Biochemist: How does a small protein grip a site where acidic and basic helical side chains sit beside a strand's exposed backbone? The target is L-2,4-diaminobutyric acid acetyltransferase from Arcobacteraceae: MSVNITLKKPDKSNSKEIFKIIKESRTLDLNSEYLYLLLSTHFQDSCSLAFIKDELASLVLAYYLPNESKTLFIWQIATKKEFRGNNLTLKLLEDIVSRKEINKLITTVNPNNIASSKIFEKFAKNNNSELTKSILFSKDDFLNSHEDEVLFTIHLKGEKNENI

The starting minibinder has 75 residues: MTERERRLRRAARRARRQAQAVAAEHGVDPEEVRIVRAFPDADDPTGTRTVFLARFRLPDGDEYTVGDLEDDLNA

Backbone model:
Amino acid sequence: MSVNITLKKPDKSNSKEIFKIIKESRTLDLNSEYLYLLLSTHFQDSCSLAFIKDELASLVLAYYLPNESKTLFIWQIATKKEFRGNNLTLKLLEDIVSRKEINKLITTVNPNNIASSKIFEKFAKNNNSELTKSILFSKDDFLNSHEDEVLFTIHLKGEKNENI
Amino acid sequence: MTERERRLRRAARRARRQAQAVAAEHGVDPEEVRIVRAFPDADDPTGTRTVFLARFRLPDGDEYTVGDLEDDLNA
Repeated sequence: MSVNITLKKPDKSNSKEIFKIIKESRTLDLNSEYLYLLLSTHFQDSCSLAFIKDELASLVLAYYLPNESKTLFIWQIATKKEFRGNNLTLKLLEDIVSRKEINKLITTVNPNNIASSKIFEKFAKNNNSELTKSILFSKDDFLNSHEDEVLFTIHLKGEKNENI
Repeated sequence: MTERERRLRRAARRARRQAQAVAAEHGVDPEEVRIVRAFPDADDPTGTRTVFLARFRLPDGDEYTVGDLEDDLNA
């Protein structure tokens, strides 16, 4: 009856579809194919892919800070248009944080990106965690007109819901 | 034990059985399935639903995590 969502780490066989999803979003910065290969291999442990009926539906690309191994930086999130509205990004974030203990989740959000802001606010609420915001780069740090780059920091408590 | 705890235990058992069915499709012993996350569904207007993620490992070392999917993927 219900359709299961499968979440798993990427491997190199996934990088082409990851690239296509980012390219087709038209709103995310597209990086080289080589970068998505690296994310799918060297950084696979901090990334998650959501599949519905064997179709890649949503992805979170992230890495642990080299100098703060318990801090996870969320770099890019994307959900294919036809699969939006299923809270896939929230499930992907929960999948990643379940893999090892971390005490902070951070990301940068453009202030006008209401959808991304809501996703991270929901994630913090789900985890009974404080979300703080700071300006990482103000619009005055740019030569041309630019939005502030706001750092969202979610302070994870490491609590788990018990299996009852 | 409270009624809330009983309800959560019933929900966890249902989620485990769902994940066990998926594990069986991949040839994995159902006893290898474990619940790895449980969190409130922030979009649930009743405030009572808990989302579960369950995980198992394939023989090649890959991990599969199974989660609930609400109906109507295109709503």

Structural biologist: All structures and outcomes here come from computation, not experiment. Initially, binder T65 and G67 form backbone hydrogen bonds with target L7 and I5. Binder R37, R55 and D43 form salt bridges with target E94, D95 and K122, respectively. Each variant is compared with the reference, the best design so far.

Biochemist: What do I35->L and E63->A do to binding?

Structural biologist: They are predicted to impair it severely. Binder I35, in strand 1, has no steady target contact, and E63, in strand 3, only grazes target L7 and K8. The variant cannot be placed reliably, which those sparse contacts don't explain.

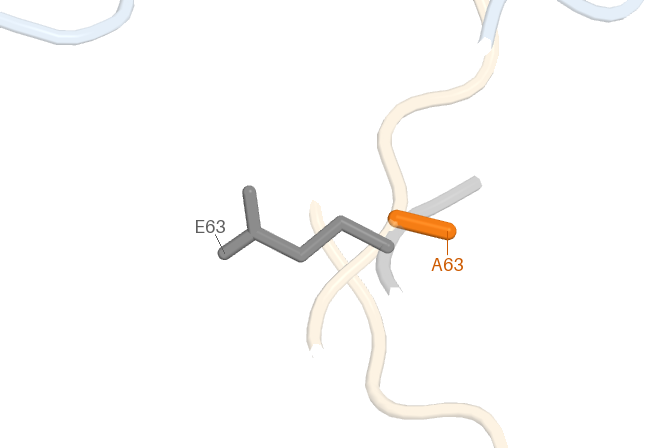
E63->A overlaid on the earlier pose, with no target residue near enough to draw; close-ups show old side chains gray, new ones orange and target residues blue. Dashes in these pictures mark polar contacts in a single prediction; the discussion ignores those that don't recur across predictions.

Biochemist: Is the R9->A variant worse at binding than the reference?

Structural biologist: No, they're predicted to be comparable. In binder helix 1, R9 has no lasting contact, while alanine brushes target I164. Binder A12 and F52 also settle against I164, without evident benefit. The starting design remains the reference.

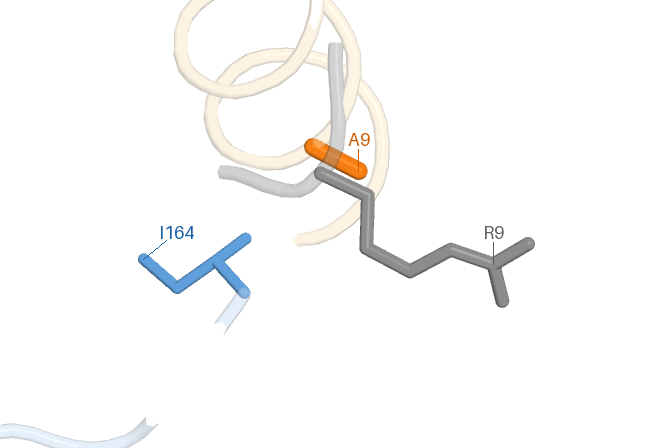
R9->A with target I164.

Biochemist: What is the expected outcome of R9->F with T65->W?

Structural biologist: Likely much impaired, with no dependable pose. Besides its backbone pairing, binder T65 in strand 3 rests against target L7 and hydrogen-bonds to D95. Tryptophan may be too bulky there, though the substitution at 9 could contribute.

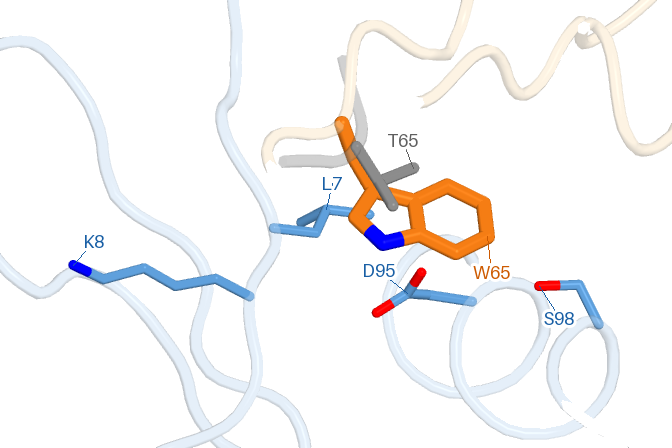
T65->W overlaid on the earlier pose, with target L7, K8, D95 and S98.

Biochemist: What affinity change is expected for A12->L, A38->L and A42->P?

Structural biologist: A predicted decrease, with the placement uncertain. Binder A12 in helix 1 and A38 in strand 1 lack steady contacts, while loop residue A42 lies against target K122. Proline might distort that loop, but its effect isn't isolated.

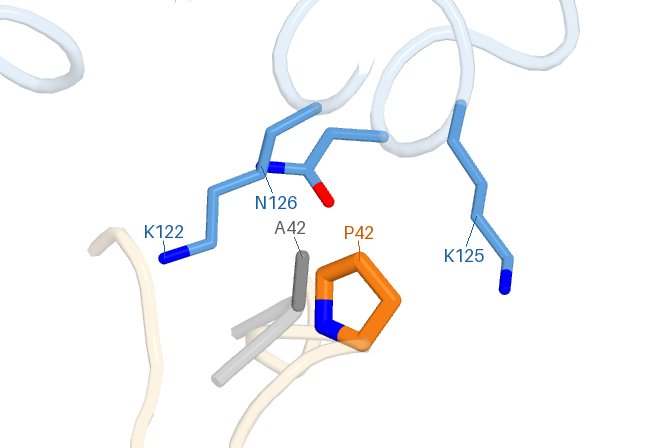
A42->P with target K122, K125 and N126.

Biochemist: What do V22->Y, I35->T and D43->Q do to the strength of the complex?

Structural biologist: They weaken it greatly in the model, leaving no clear pose. Binder V22 in helix 1 skims target N4, and I35 has no regular partner. Loop residue D43 hydrogen-bonds to target N87 and pairs with K122, so losing its charge is one plausible cause.

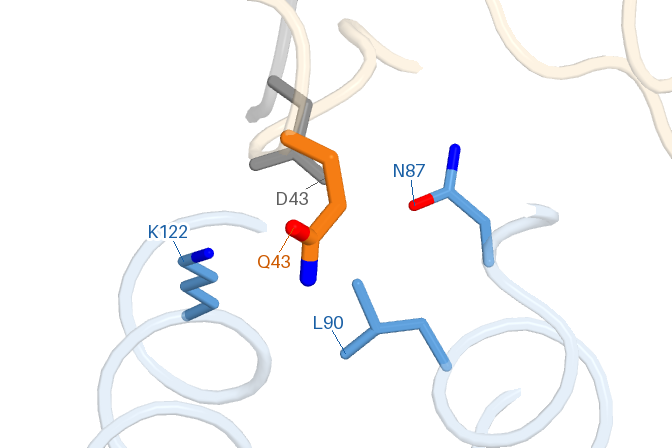
D43->Q with target N87, L90 and K122.

Biochemist: Explain what R37->S with F39->R does to binding.

Structural biologist: It enhances predicted binding, giving a new reference. In binder strand 1, R39 replaces a ring touching target E94 and takes over R37's salt bridge to E94 and hydrogen bond to target N127. The smaller S37 still touches E94. The pose shifts, and binder D41 and D43 pair with target K122 and K125. Binder R55 also escapes the like charge of target R99, although T65 loses its hydrogen bond to target D95. Better charge matching may explain the gain.

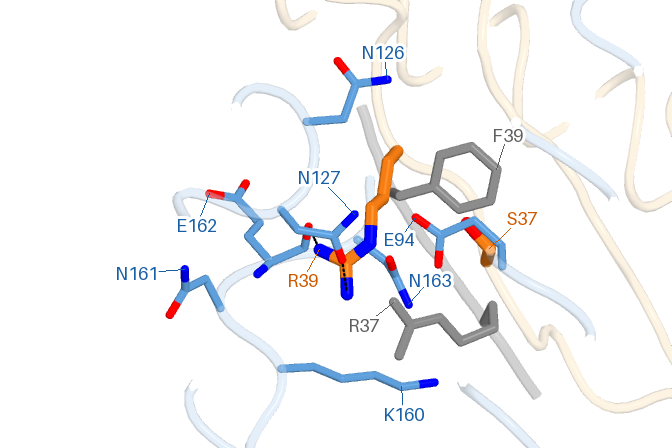
R37->S and F39->R with target residues including E94, N126 and N127.

Biochemist: Is V66->T worse than this reference?

Structural biologist: Yes, predicted to be far worse, with no trustworthy placement. Binder V66 only grazes target N4 and I5. Threonine is similar in size, so its polarity may unsettle strand 3, but the contacts don't establish that.

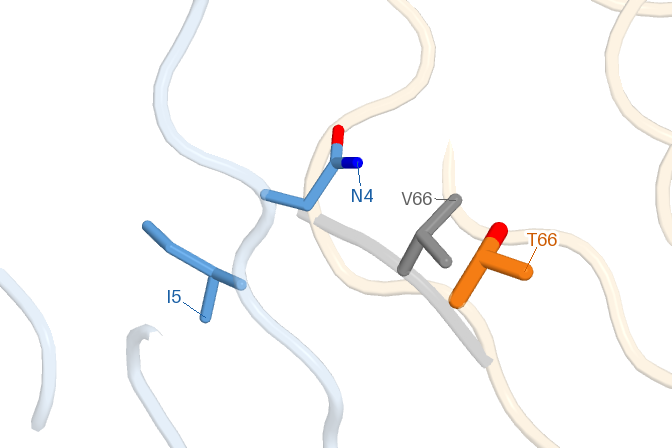
V66->T with target N4 and I5.

Biochemist: What outcome is expected for E63->Q?

Structural biologist: Binding is likely to be greatly impaired. Binder E63 has no persistent target contact in the reference, yet swapping its acid for an amide leaves the complex unresolved. The interface offers no explanation.

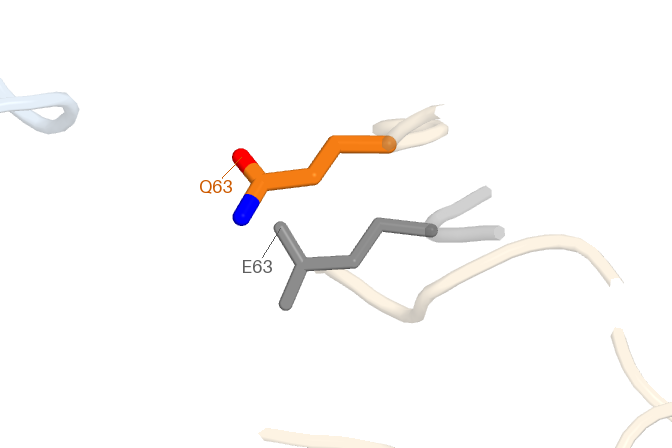
E63->Q, with no target residue close enough to show.

Biochemist: And the expected affinity change for S37->R?

Structural biologist: A computed decrease, so serine stays. Where serine simply touches target E94, arginine regains the salt bridge and the hydrogen bond to target N127, but binder R39 loses its own bridge to E94. The arginines appear to compete for one carboxylate.

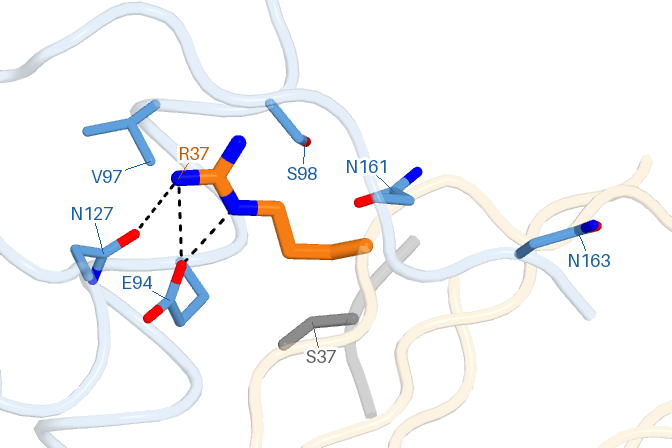
S37->R with target residues including E94, S98 and N127.

Biochemist: What do L69->S and L73->V do to the complex?

Structural biologist: They are predicted to weaken it sharply, and its geometry becomes uncertain. Both are binder loop positions: L69 nestles against target V3 and N4, while L73 has no steady contact. Serine may give up useful nonpolar packing, though neither substitution is tested alone.

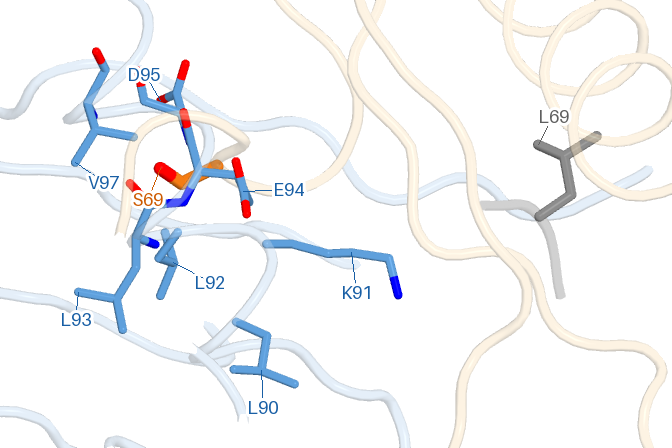
L69->S overlaid on the earlier pose, with target residues including L90, K91, E94 and D95.

Biochemist: How do T65->L and E70->W affect binding?

Structural biologist: They impair modelled binding severely, and no convincing pose emerges. Binder T65 pairs with target L7, while E70 in strand 4 merely brushes target M1 and S2. Threonine's branched shape favors strands, which leucine may support less well, but the tryptophan could also be responsible.

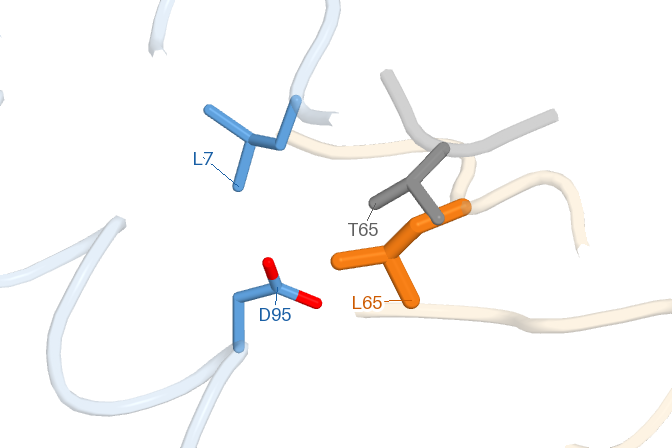
T65->L with target L7 and D95.

Biochemist: Does D41->Y bind worse than the reference?

Structural biologist: Yes, far worse by prediction, without a reliable pose. Binder loop residue D41 hydrogen-bonds to target N87 and forms a salt bridge with K122. A large neutral ring probably cannot replace a compact carboxylate between those polar partners.

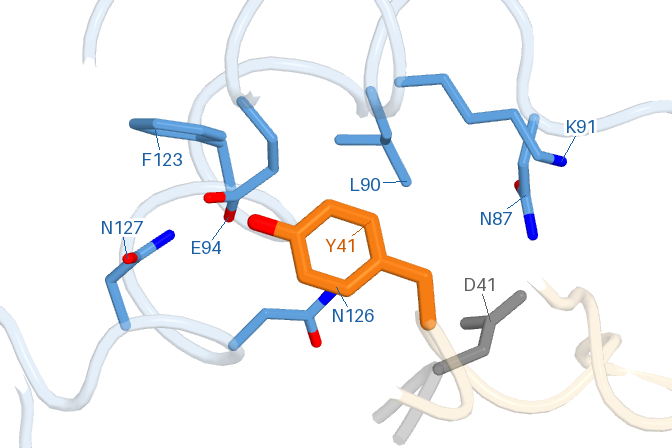
D41->Y overlaid on the earlier pose, with target residues including N87, L90 and F123.

Biochemist: Give me the expected outcome of L73->Y.

Structural biologist: Likely much poorer than the reference, with the binder's position undetermined. Its loop residue L73 makes no consistent target contact, so the contacts leave this unexplained.

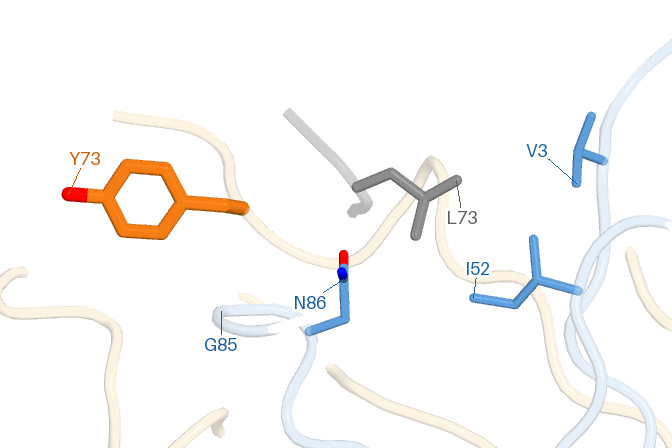
L73->Y overlaid on the earlier pose, with target V3, I52, G85 and N86.

Biochemist: How should affinity change with E70->N?

Structural biologist: An increase is predicted, and this variant becomes the reference. Binder E70 only skims target M1 and S2, whereas asparagine hydrogen-bonds to the backbone of target G85. An amide can donate a hydrogen bond where a carboxylate cannot, which may help. Binder R39 also gains contact with target N161.

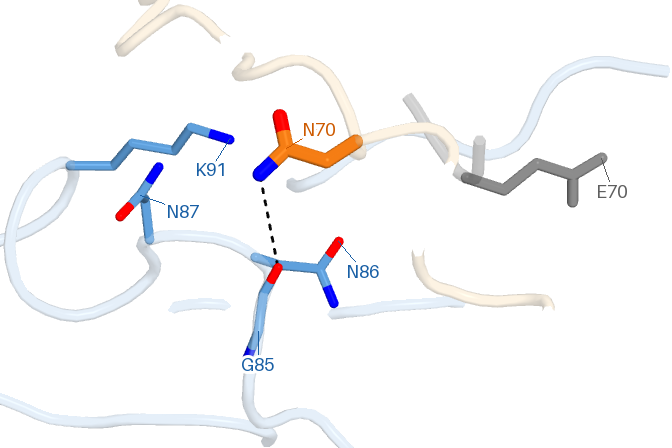
E70->N, the old binder overlaid on the new pose, with target G85, N86, N87 and K91.

Biochemist: What do R39->F, T50->I and N70->E do to the strength of the complex?

Structural biologist: They strengthen it in the prediction, and all are carried forward. The pose shifts. Binder R39 had come to lie against target K160 and N161, whereas F39 sits among target L90, K91, E94 and N126, where leucine and the charged residues' carbon stems plausibly suit a ring. In binder strand 2, I50 loses threonine's glancing contacts, and E70 gives up the bond to target G85.

Binder S37 gains a hydrogen bond to target E94, and R55 one to the backbone of target D95, while binder L8 and A38 release the target's tail. Trading the tail for the helices may be the benefit, but no single substitution can be credited.

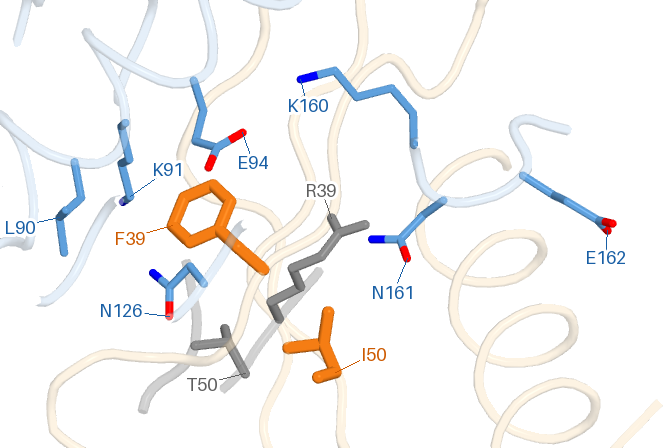
R39->F and T50->I with target residues including L90, K91, E94, N126 and N161.

Biochemist: Is the variant with F39->R, E63->Q and D68->V worse?

Structural biologist: Yes, predicted to be much worse, with no credible placement. It removes binder F39's ring from the target helices and replaces loop residue D68, which lies along target V3, N4 and I5. But E63->Q is damaging alone in an earlier reference, and F39->R features in an earlier gain, so the blame can't be apportioned.

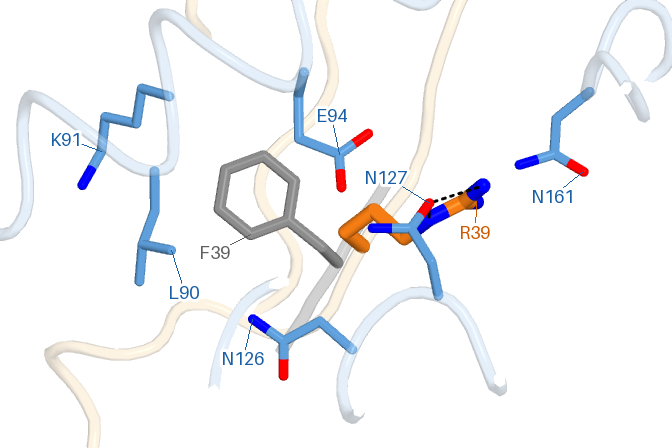
F39->R with target residues including L90, K91, E94 and N126.

Biochemist: Which design comes out best overall?

Structural biologist: The one produced by R39->F, T50->I and N70->E: MTERERRLRRAARRARRQAQAVAAEHGVDPEEVRIVSAFPDADDPTGTRIVFLARFRLPDGDEYTVGDLEDDLNA

After the reversions, it differs from the start only by R37->S and T50->I. It is predicted to bind far better, with a confidently modelled interface.

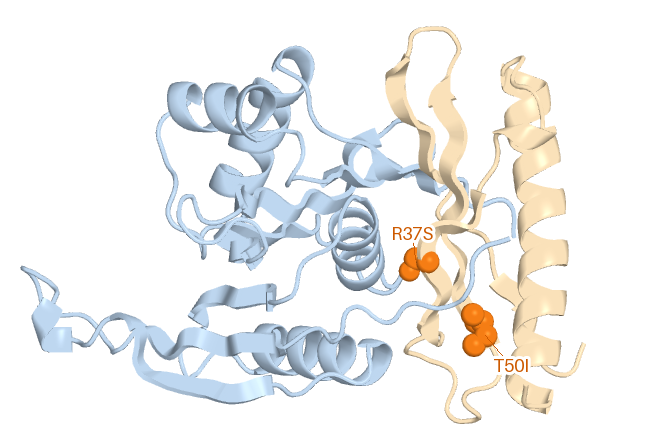
The final complex, target pale blue and binder pale orange, with side chains that differ from the start as orange spheres.

Biochemist: So what does this target want from a binder?

Structural biologist: The predictions favor backbone pairing with target I5 and L7, supplied by binder G67 and a compact, strand-forming T65. Against the target's helices they favor hydrophobic side chains, binder F39, V51 and L53, around target K91. Polar partners border these: a small S37 for target E94, a basic R55 for target D95 and S98, and a short, acidic D41 for target N87.

They disfavor arginines at both binder positions 37 and 39, tyrosine at 41 or 73, threonine at 66, and neutralizing E63, so even residues with little target contact can matter. Larger side chains at 65 and a polar one at 69 also look risky, though that evidence comes only from combined substitutions.